# Mutating a nanobody against a Pseudomonas DUF3509 protein

The target is a DUF3509 domain-containing protein from Pseudomonas: MSTDVSAPVLTYMKSQFLPLGFQVLEESEKGFAVRIFNQQSGITILEARRNSSPYQMSQAEAQVWVTGIKREIDNQFDIRRKNSLAKV

The starting binder is a nanobody: QVQLVESGGGLVQPGGSLRLSCAASGFPLGHYDMTWVRQAPGKGPEWIATIDPEDDITYDDSTKGRFTISRDNAKNTLYLQMTSLKPEDTALYYCAKIVYVVELDRVTRKLYRGPGTQVTVSS

Predicted structure:
Amino acid sequence: MSTDVSAPVLTYMKSQFLPLGFQVLEESEKGFAVRIFNQQSGITILEARRNSSPYQMSQAEAQVWVTGIKREIDNQFDIRRKNSLAKV
Amino acid sequence: QVQLVESGGGLVQPGGSLRLSCAASGFPLGHYDMTWVRQAPGKGPEWIATIDPEDDITYDDSTKGRFTISRDNAKNTLYLQMTSLKPEDTALYYCAKIVYVVELDRVTRKLYRGPGTQVTVSS
């Protein structure tokens, strides 16, 4: 029977997004969801989900997952910067 | 528990107006990009408008000038004011927040949505 304690990979992942906030929204054998946010404003940068167990997730898988989200955060920044320029 | 519930749809004559509401619970909608989408029978989903946490709004060209997105953060509610309605606006309307499903290095953008509210524009 799996435990209800937070998966170690989520603690690792949280450390990788600092200084951004990292809030675990859902954690179960079926997957997890997290909110990456600006800690000063509370504004959500993105909400991400993985549809498989975090308890069986390897460190290598966690790093790939983090890299994918960081890449998407960079893409979101580029989109917002272009939109801001279009509105000047 | 996260939930989005749309309301305010109905039957309306061409040229009429409706105001749709989307009540959010379990999360503060003012911290997210929020979107209205519609889907007519047998068609794919059609994006209408998005409002971000800083009240920056974008609209699809087909409804620009007739539809207005807004929100009330105190009520945790998103709105779509529709005017000058046409038969082609007949669809299921739903609100959504964007969630990213990440598997390995693939990032897929998905909509977390409510069940929708039906708008029917007919003589």

All structures and binding effects here are computed predictions, not experimental measurements. Numbering runs sequentially along each chain, without an antibody scheme.

The site combines a target strand, I45 to R49, with neighbouring helical residues. In the binder's CDR3 loop, Y100 and V102 hydrogen-bond to that strand backbone to backbone, while K97 forms a salt bridge with target E47. Binder H31 and Y32 meet the target loop around T44, and binder D33 and D52 pair with target R80. Each mutant is built from the best design so far, and only improvements carry forward.

Mutant 1. Following D52->N and I98->R, the complex shows essentially unchanged predicted binding. Neutral N52 gives up the salt bridge to target R80. I98 only grazes target E47, whereas the longer R98 hydrogen-bonds to the backbone of target A86. Loss and gain may cancel.

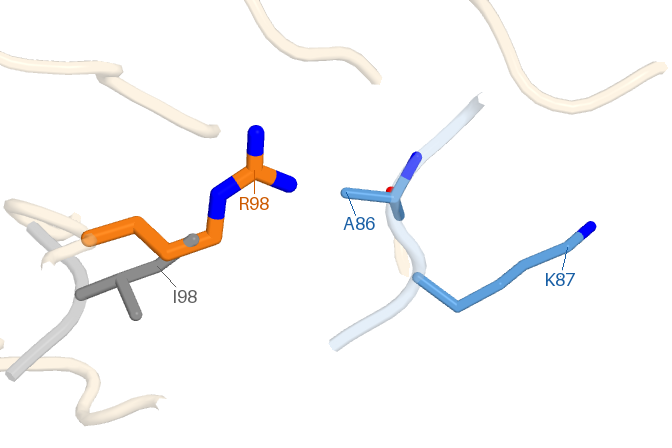
I98->R near target A86 and K87, with the old binder laid onto the new pose, the old side chain gray, the new orange and target residues blue. In every panel, a dashed line is a polar contact in that particular model; the discussion ignores those that don't recur across predictions.

Mutant 2. Predicted affinity following V99->K and Y100->H turns out far lower. V99 rests on target E47, while Y100 lies against target L46, E72 and Q76 and hydrogen-bonds to Q76. The mutant cannot be placed reliably. The smaller histidine may fail to span that surface, though either mutation could be responsible.

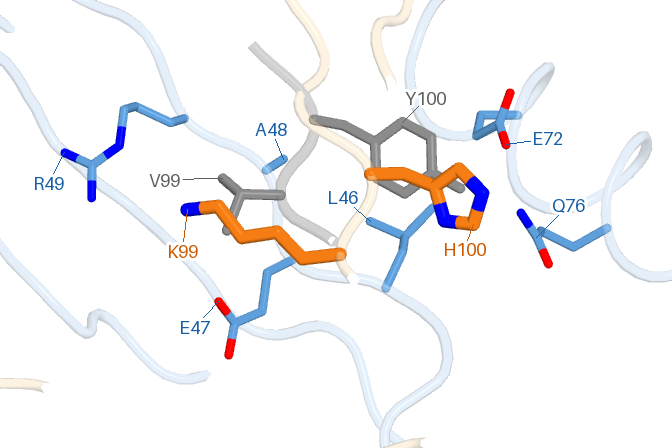
Y100->H and V99->K near target L46 to R49, E72 and Q76.

Mutant 3. The D33->Q, V101->L variant's modelled binding parallels that of the best design so far. Q33 loses the salt bridge to target R80. V101 only brushes target R49 and N51, while L101 settles against target E47 and A48. The binder shifts, breaking its K97 salt bridge and Y32 packing with target E47, so the added packing may merely offset the losses.

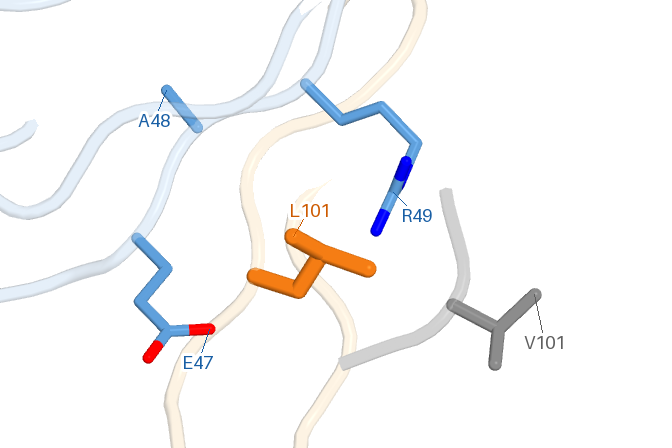
V101->L near target E47, A48 and R49, with the old binder laid onto the new pose.

Mutant 4. V101->Y with E103->T is a large predicted loss for binding. Beforehand, binder E103 hydrogen-bonds to the backbone of target N51; afterwards, no dependable arrangement emerges. Threonine may be too short for that bond, or tyrosine too bulky beside the target strand.

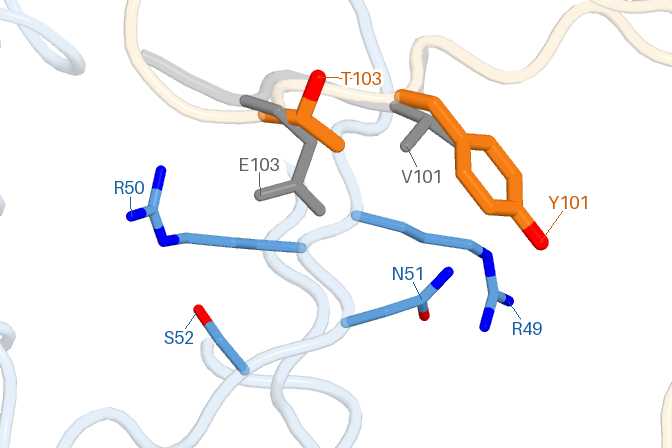
V101->Y and E103->T near target R49 to S52.

Mutant 5. V101->R alone is predicted to reduce affinity. A small, lightly contacting valine becomes a long cation near target R49, and the binder's placement turns uncertain. Charge repulsion is plausible, as is losing valine's preference for an extended backbone.

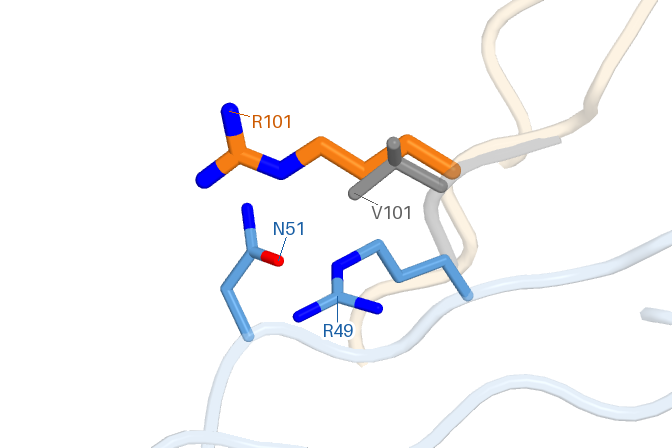
V101->R near target R49 and N51.

Mutant 6. Against the best design so far, V101->L with L104->V is predicted to bind worse. Binder L104 only skims target V64 and W65, yet the mutant has no trustworthy placement. Because L101 is tolerated in mutant 3, suspicion falls on shortening L104, but the different partner mutations prevent a clean comparison.

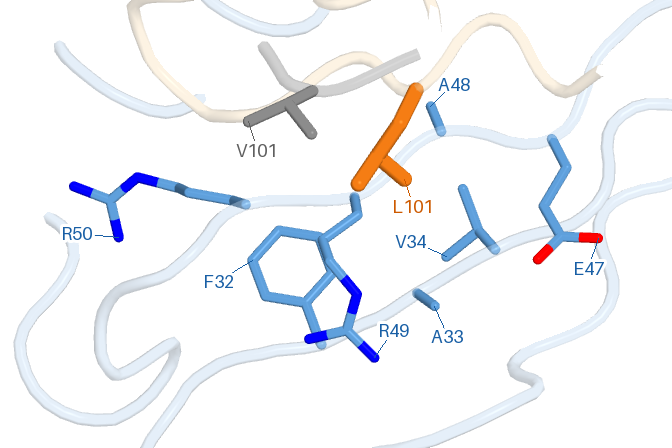
V101->L near target F32 to V34 and E47 to R50, laid onto the earlier design's pose.

Mutant 7. Following Y100->T and V107->Y, the complex shows impaired predicted binding. Threonine removes the ring covering target L46, E72 and Q76, while tyrosine adds bulk where V107 meets target G68 and E72. The new contacts are uncertain, but a ring at 107 apparently cannot substitute for one at 100.

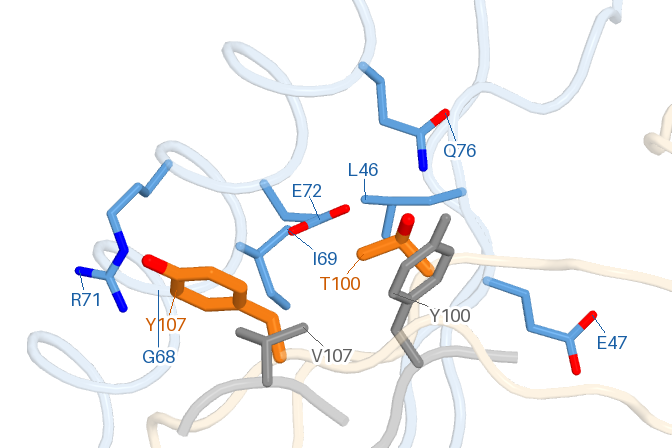
Y100->T and V107->Y near target L46, G68, E72 and Q76, laid onto the earlier design's pose.

Mutant 8. Computed affinity following I57->W and E103->H turns out far lower. I57, in CDR2, scarcely reaches target K87, and E103 bonds to target N51. With no reliable structure for the mutant, crowding by tryptophan and loss of the glutamate's interaction both remain possible causes.

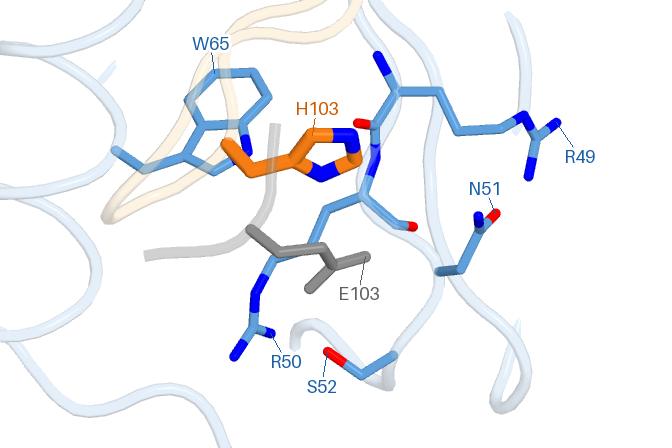
E103->H near target R49 to S52 and W65, laid onto the earlier design's pose.

Mutant 9. The V101->P variant's predicted binding falls far below that of the best design so far. V101 makes little contact itself, but both its neighbours pair with the target strand. Proline lacks an amide hydrogen and restricts the backbone, so it probably distorts this segment, and no convincing complex results.

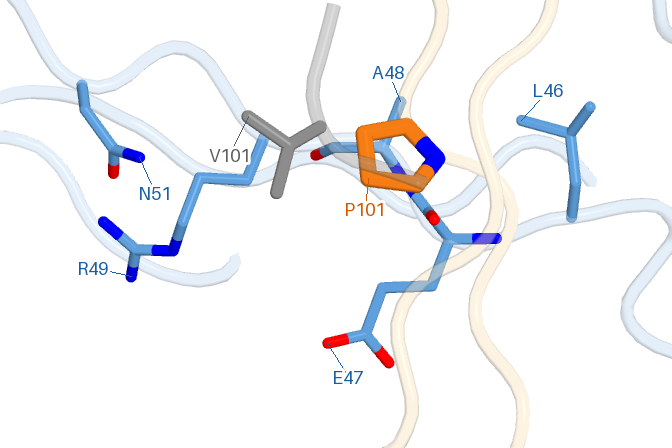
V101->P near target L46 to R49 and N51, laid onto the earlier design's pose.

Mutant 10. L104->I with D105->E is a large loss for modelled binding. Both original CDR3 residues graze target V64, with L104 also near target W65 and D105 near target R71. The mutant cannot be positioned with confidence, and these faint contacts do not explain why such conservative changes cost so much.

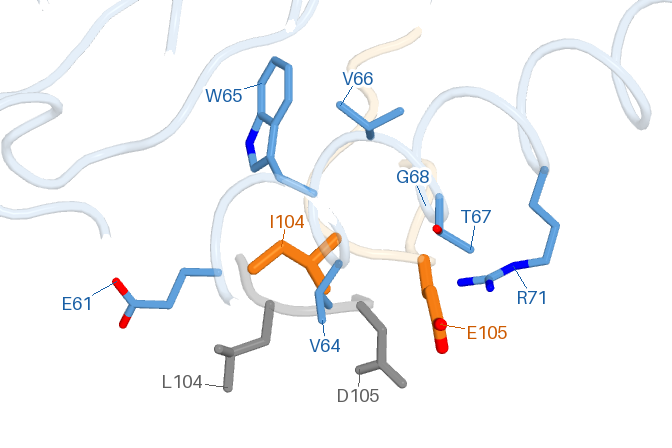
L104->I and D105->E near target V64, W65 and R71, laid onto the earlier design's pose.

Mutant 11. D105->K with V107->L is predicted to enhance affinity, and becomes the best design so far. The binder shifts: position 107 trades target G68 and E72 for E72 and Q76, K105 lightly touches target E72, and binder V101 now leans on target R49. Leucine's reach and a positive charge near the glutamate may both help, but their effects are not separated.

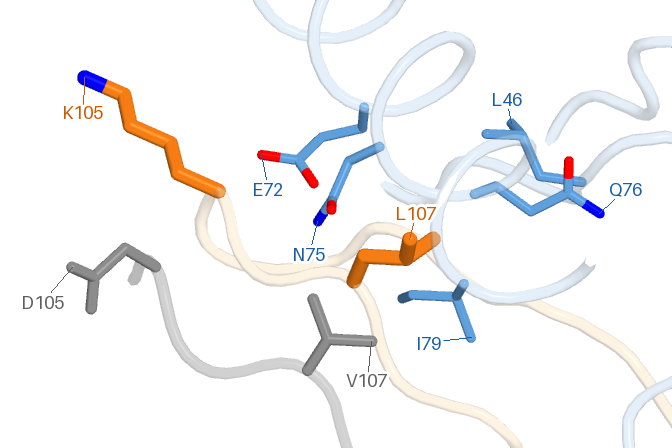
V107->L and D105->K near target L46, E72 and Q76, with the old binder laid onto the new pose.

Mutant 12. Compared with this design, D52->E with V99->G is predicted to bind far worse. Binder D52 has no stable contact in the shifted arrangement, while V99 still rests on target E47. Glycine removes that side chain and loosens the backbone, which may explain the mutant's uncertain placement, although E52 could contribute.

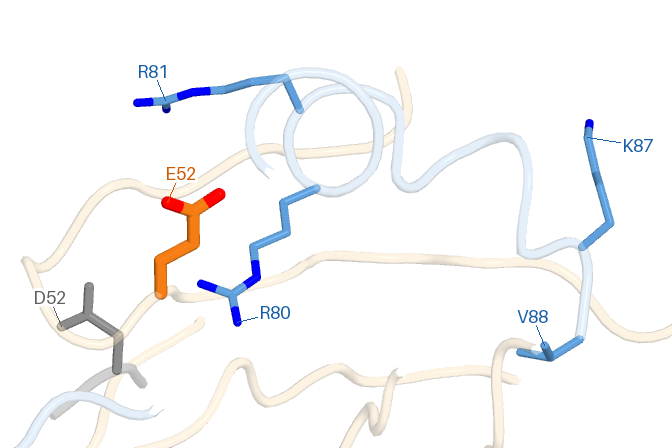
D52->E near target R80, R81, K87 and V88.

Mutant 13. Following V102->Y, the complex shows greatly improved predicted binding, and the mutation is kept. Both residues pair with the backbone of target E47 and R49 and contact target A48, I69 and E72. Tyrosine gives up target L46 and reaches G68, where the absence of a side chain plausibly leaves room for a ring against the helix. Elsewhere, binder L107 gains target L46, and binder V37 and L111 gain target V88. This single mutation earns the credit, though some benefit may be indirect.

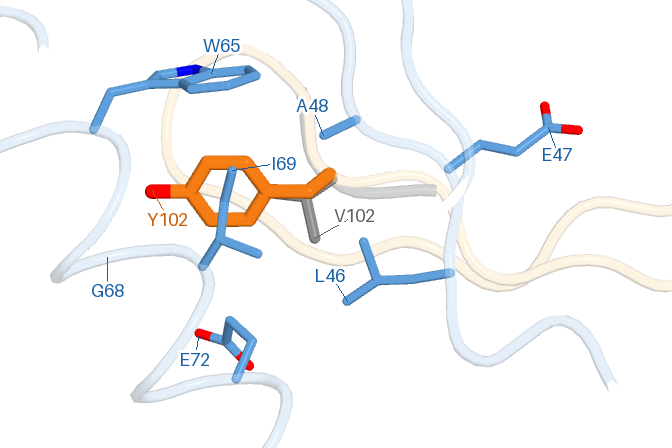
V102->Y near target A48, W65, G68, I69 and E72.

Mutant 14. Predicted affinity following P53->A and L104->F turns out higher, and both carry forward. A53 keeps proline's contact with target I43, while F104 just brushes target N51 where leucine has no lasting partner. The clearer gains lie elsewhere: binder W47 and T50 hydrogen-bond to the backbone of target L85, and binder E54 leaves target S41 and gains a salt bridge with target K82. Alanine may let CDR2 relax, but it is not tested alone.

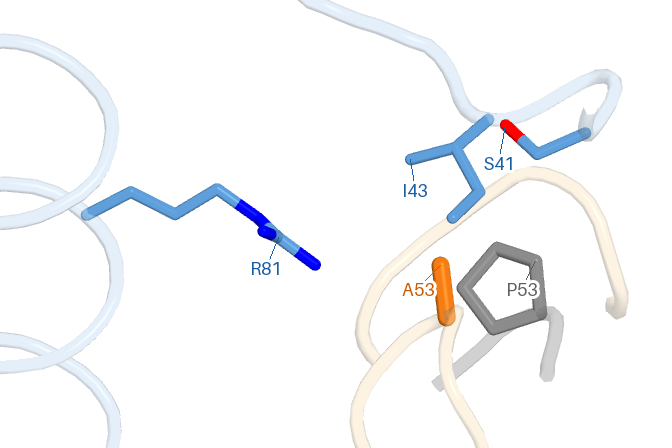
P53->A near target S41, I43 and R81.

Mutant 15. The H31->W, Y102->R variant's modelled binding underperforms the best design so far. Both positions keep their backbone hydrogen bonds. W31 exchanges target G42 for Q23, R102 loses the tyrosine's contact with target G68, and binder K97 loses its salt bridge to target E47. Flexible arginine may cover the helix less well than a ring, though W31 could share the blame.

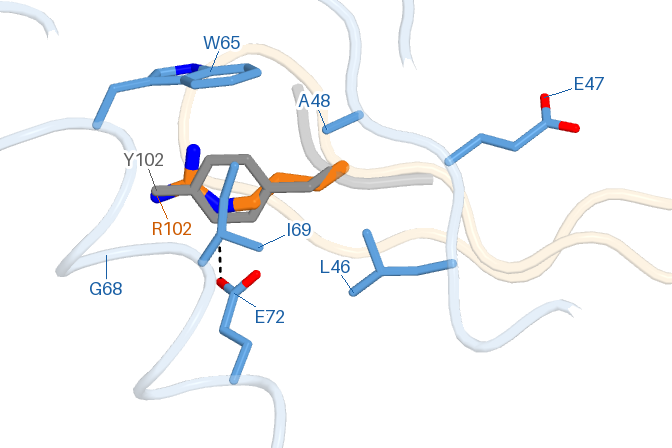
Y102->R near target A48, W65, G68, I69 and E72.

Mutant 16. E103->D with F104->I is roughly neutral for predicted binding, and is not kept. E103 lies along target R49 and hydrogen-bonds to target N51, whereas the shorter D103 bonds through its backbone to target W65. I104 picks up target R50, and binder Y102 gains target W65. The exchanged contacts seem comparable in value.

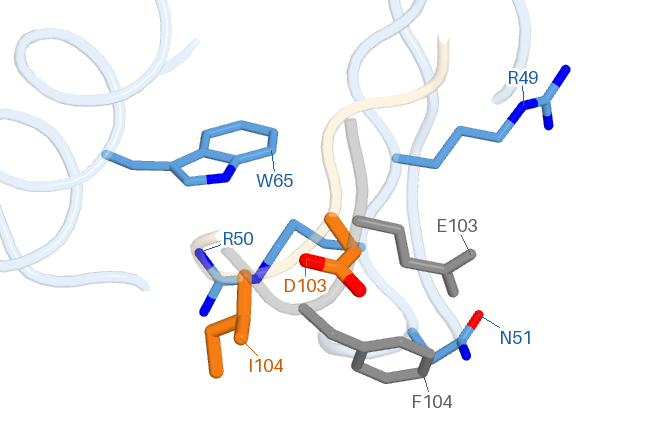
E103->D and F104->I near target R49, R50, N51 and W65.

Mutant 17. V99->T with Y100->L is predicted to reduce affinity sharply. T99 still touches target E47. Y100 by now sits against target F77 and R81 and hydrogen-bonds to target S84; leucine keeps the backbone pairing but contacts target L46 and Q76 instead. The binder shifts, and its D33 loses target R81 and L85. Losing the ring and hydroxyl is a likely cause, although the more polar T99 may also matter.

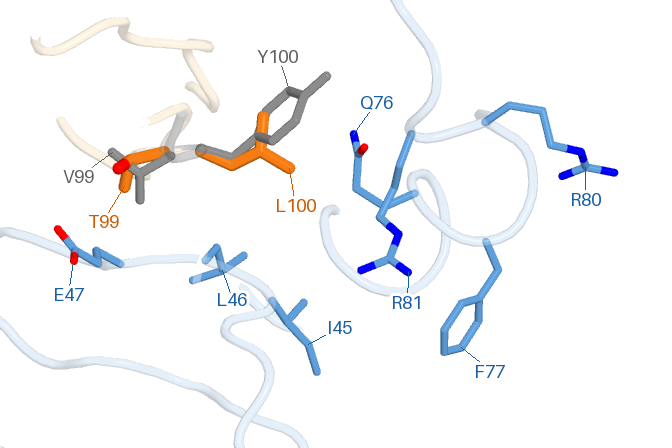
Y100->L and V99->T near target L46, E47, Q76, F77 and R81.

Mutant 18. Against the best design so far, A53->F with F104->S comes out far worse in predicted binding. F53 still meets target I43, while S104 loses the light touch on target N51. Binder D33 loses target R81 and L85, and binder W47 loses its bond to target L85. A bulky ring at 53 may displace these neighbours, but serine's effect on CDR3 cannot be excluded.

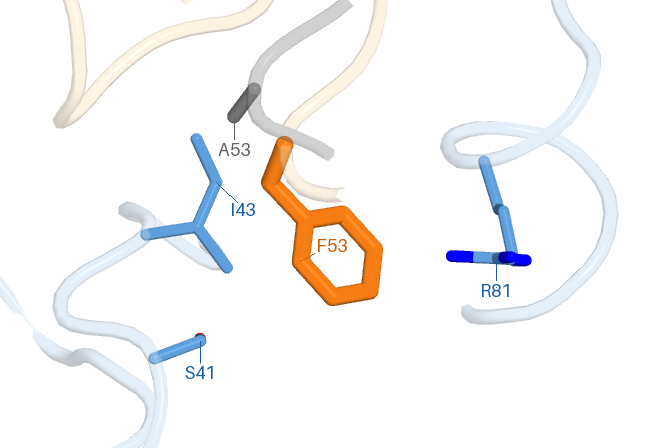
A53->F near target S41, I43 and R81.

The best design overall is mutant 14, which carries P53->A, V102->Y, L104->F, D105->K and V107->L. It has a confidently modelled interface and is predicted to bind far better than the start: QVQLVESGGGLVQPGGSLRLSCAASGFPLGHYDMTWVRQAPGKGPEWIATIDAEDDITYDDSTKGRFTISRDNAKNTLYLQMTSLKPEDTALYYCAKIVYVYEFKRLTRKLYRGPGTQVTVSS

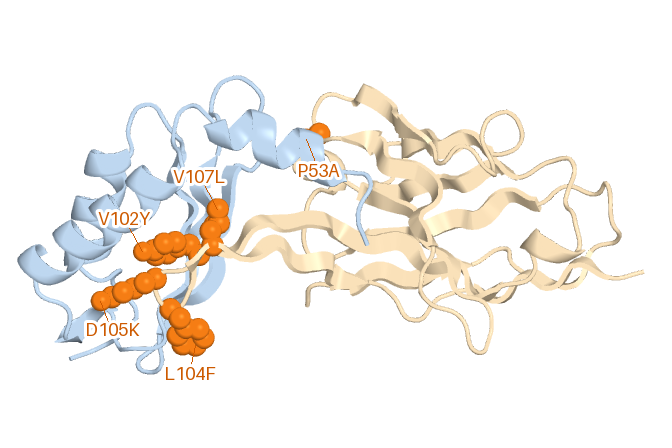
The final complex, with the target pale blue, the binder pale orange and side chains that differ from the start as orange spheres.

Against this target, the predictions favor a CDR3 that pairs its backbone with target E47 and R49 while laying aromatic rings on the helical surface. Binder Y102, against target G68, I69 and E72, has the clearest support. Binder Y100 reaches target F77, R81 and S84, and every mutant replacing it fares worse, though always alongside another mutation. Around these rings, the predictions favor valines at binder 99 and 101, K97 opposite target E47, and K105 together with L107.

Beyond CDR3, they favor acidic binder residues at 33, 52, 54 and 56 facing target R81 and K82, and a small residue at binder 53, supported in combination with a hydrophobic one at 104. Nonpolar binder V37 and P45, in the framework, join CDR3's L111 around target V88.

The predictions disfavor proline or arginine at binder 101 and, less certainly because the mutations come in pairs, glycine, lysine or threonine at 99, arginine at 102 and a bulky ring at 53. They also counsel care at lightly contacting CDR3 positions, which may shape the backbone that holds the main contacts in place.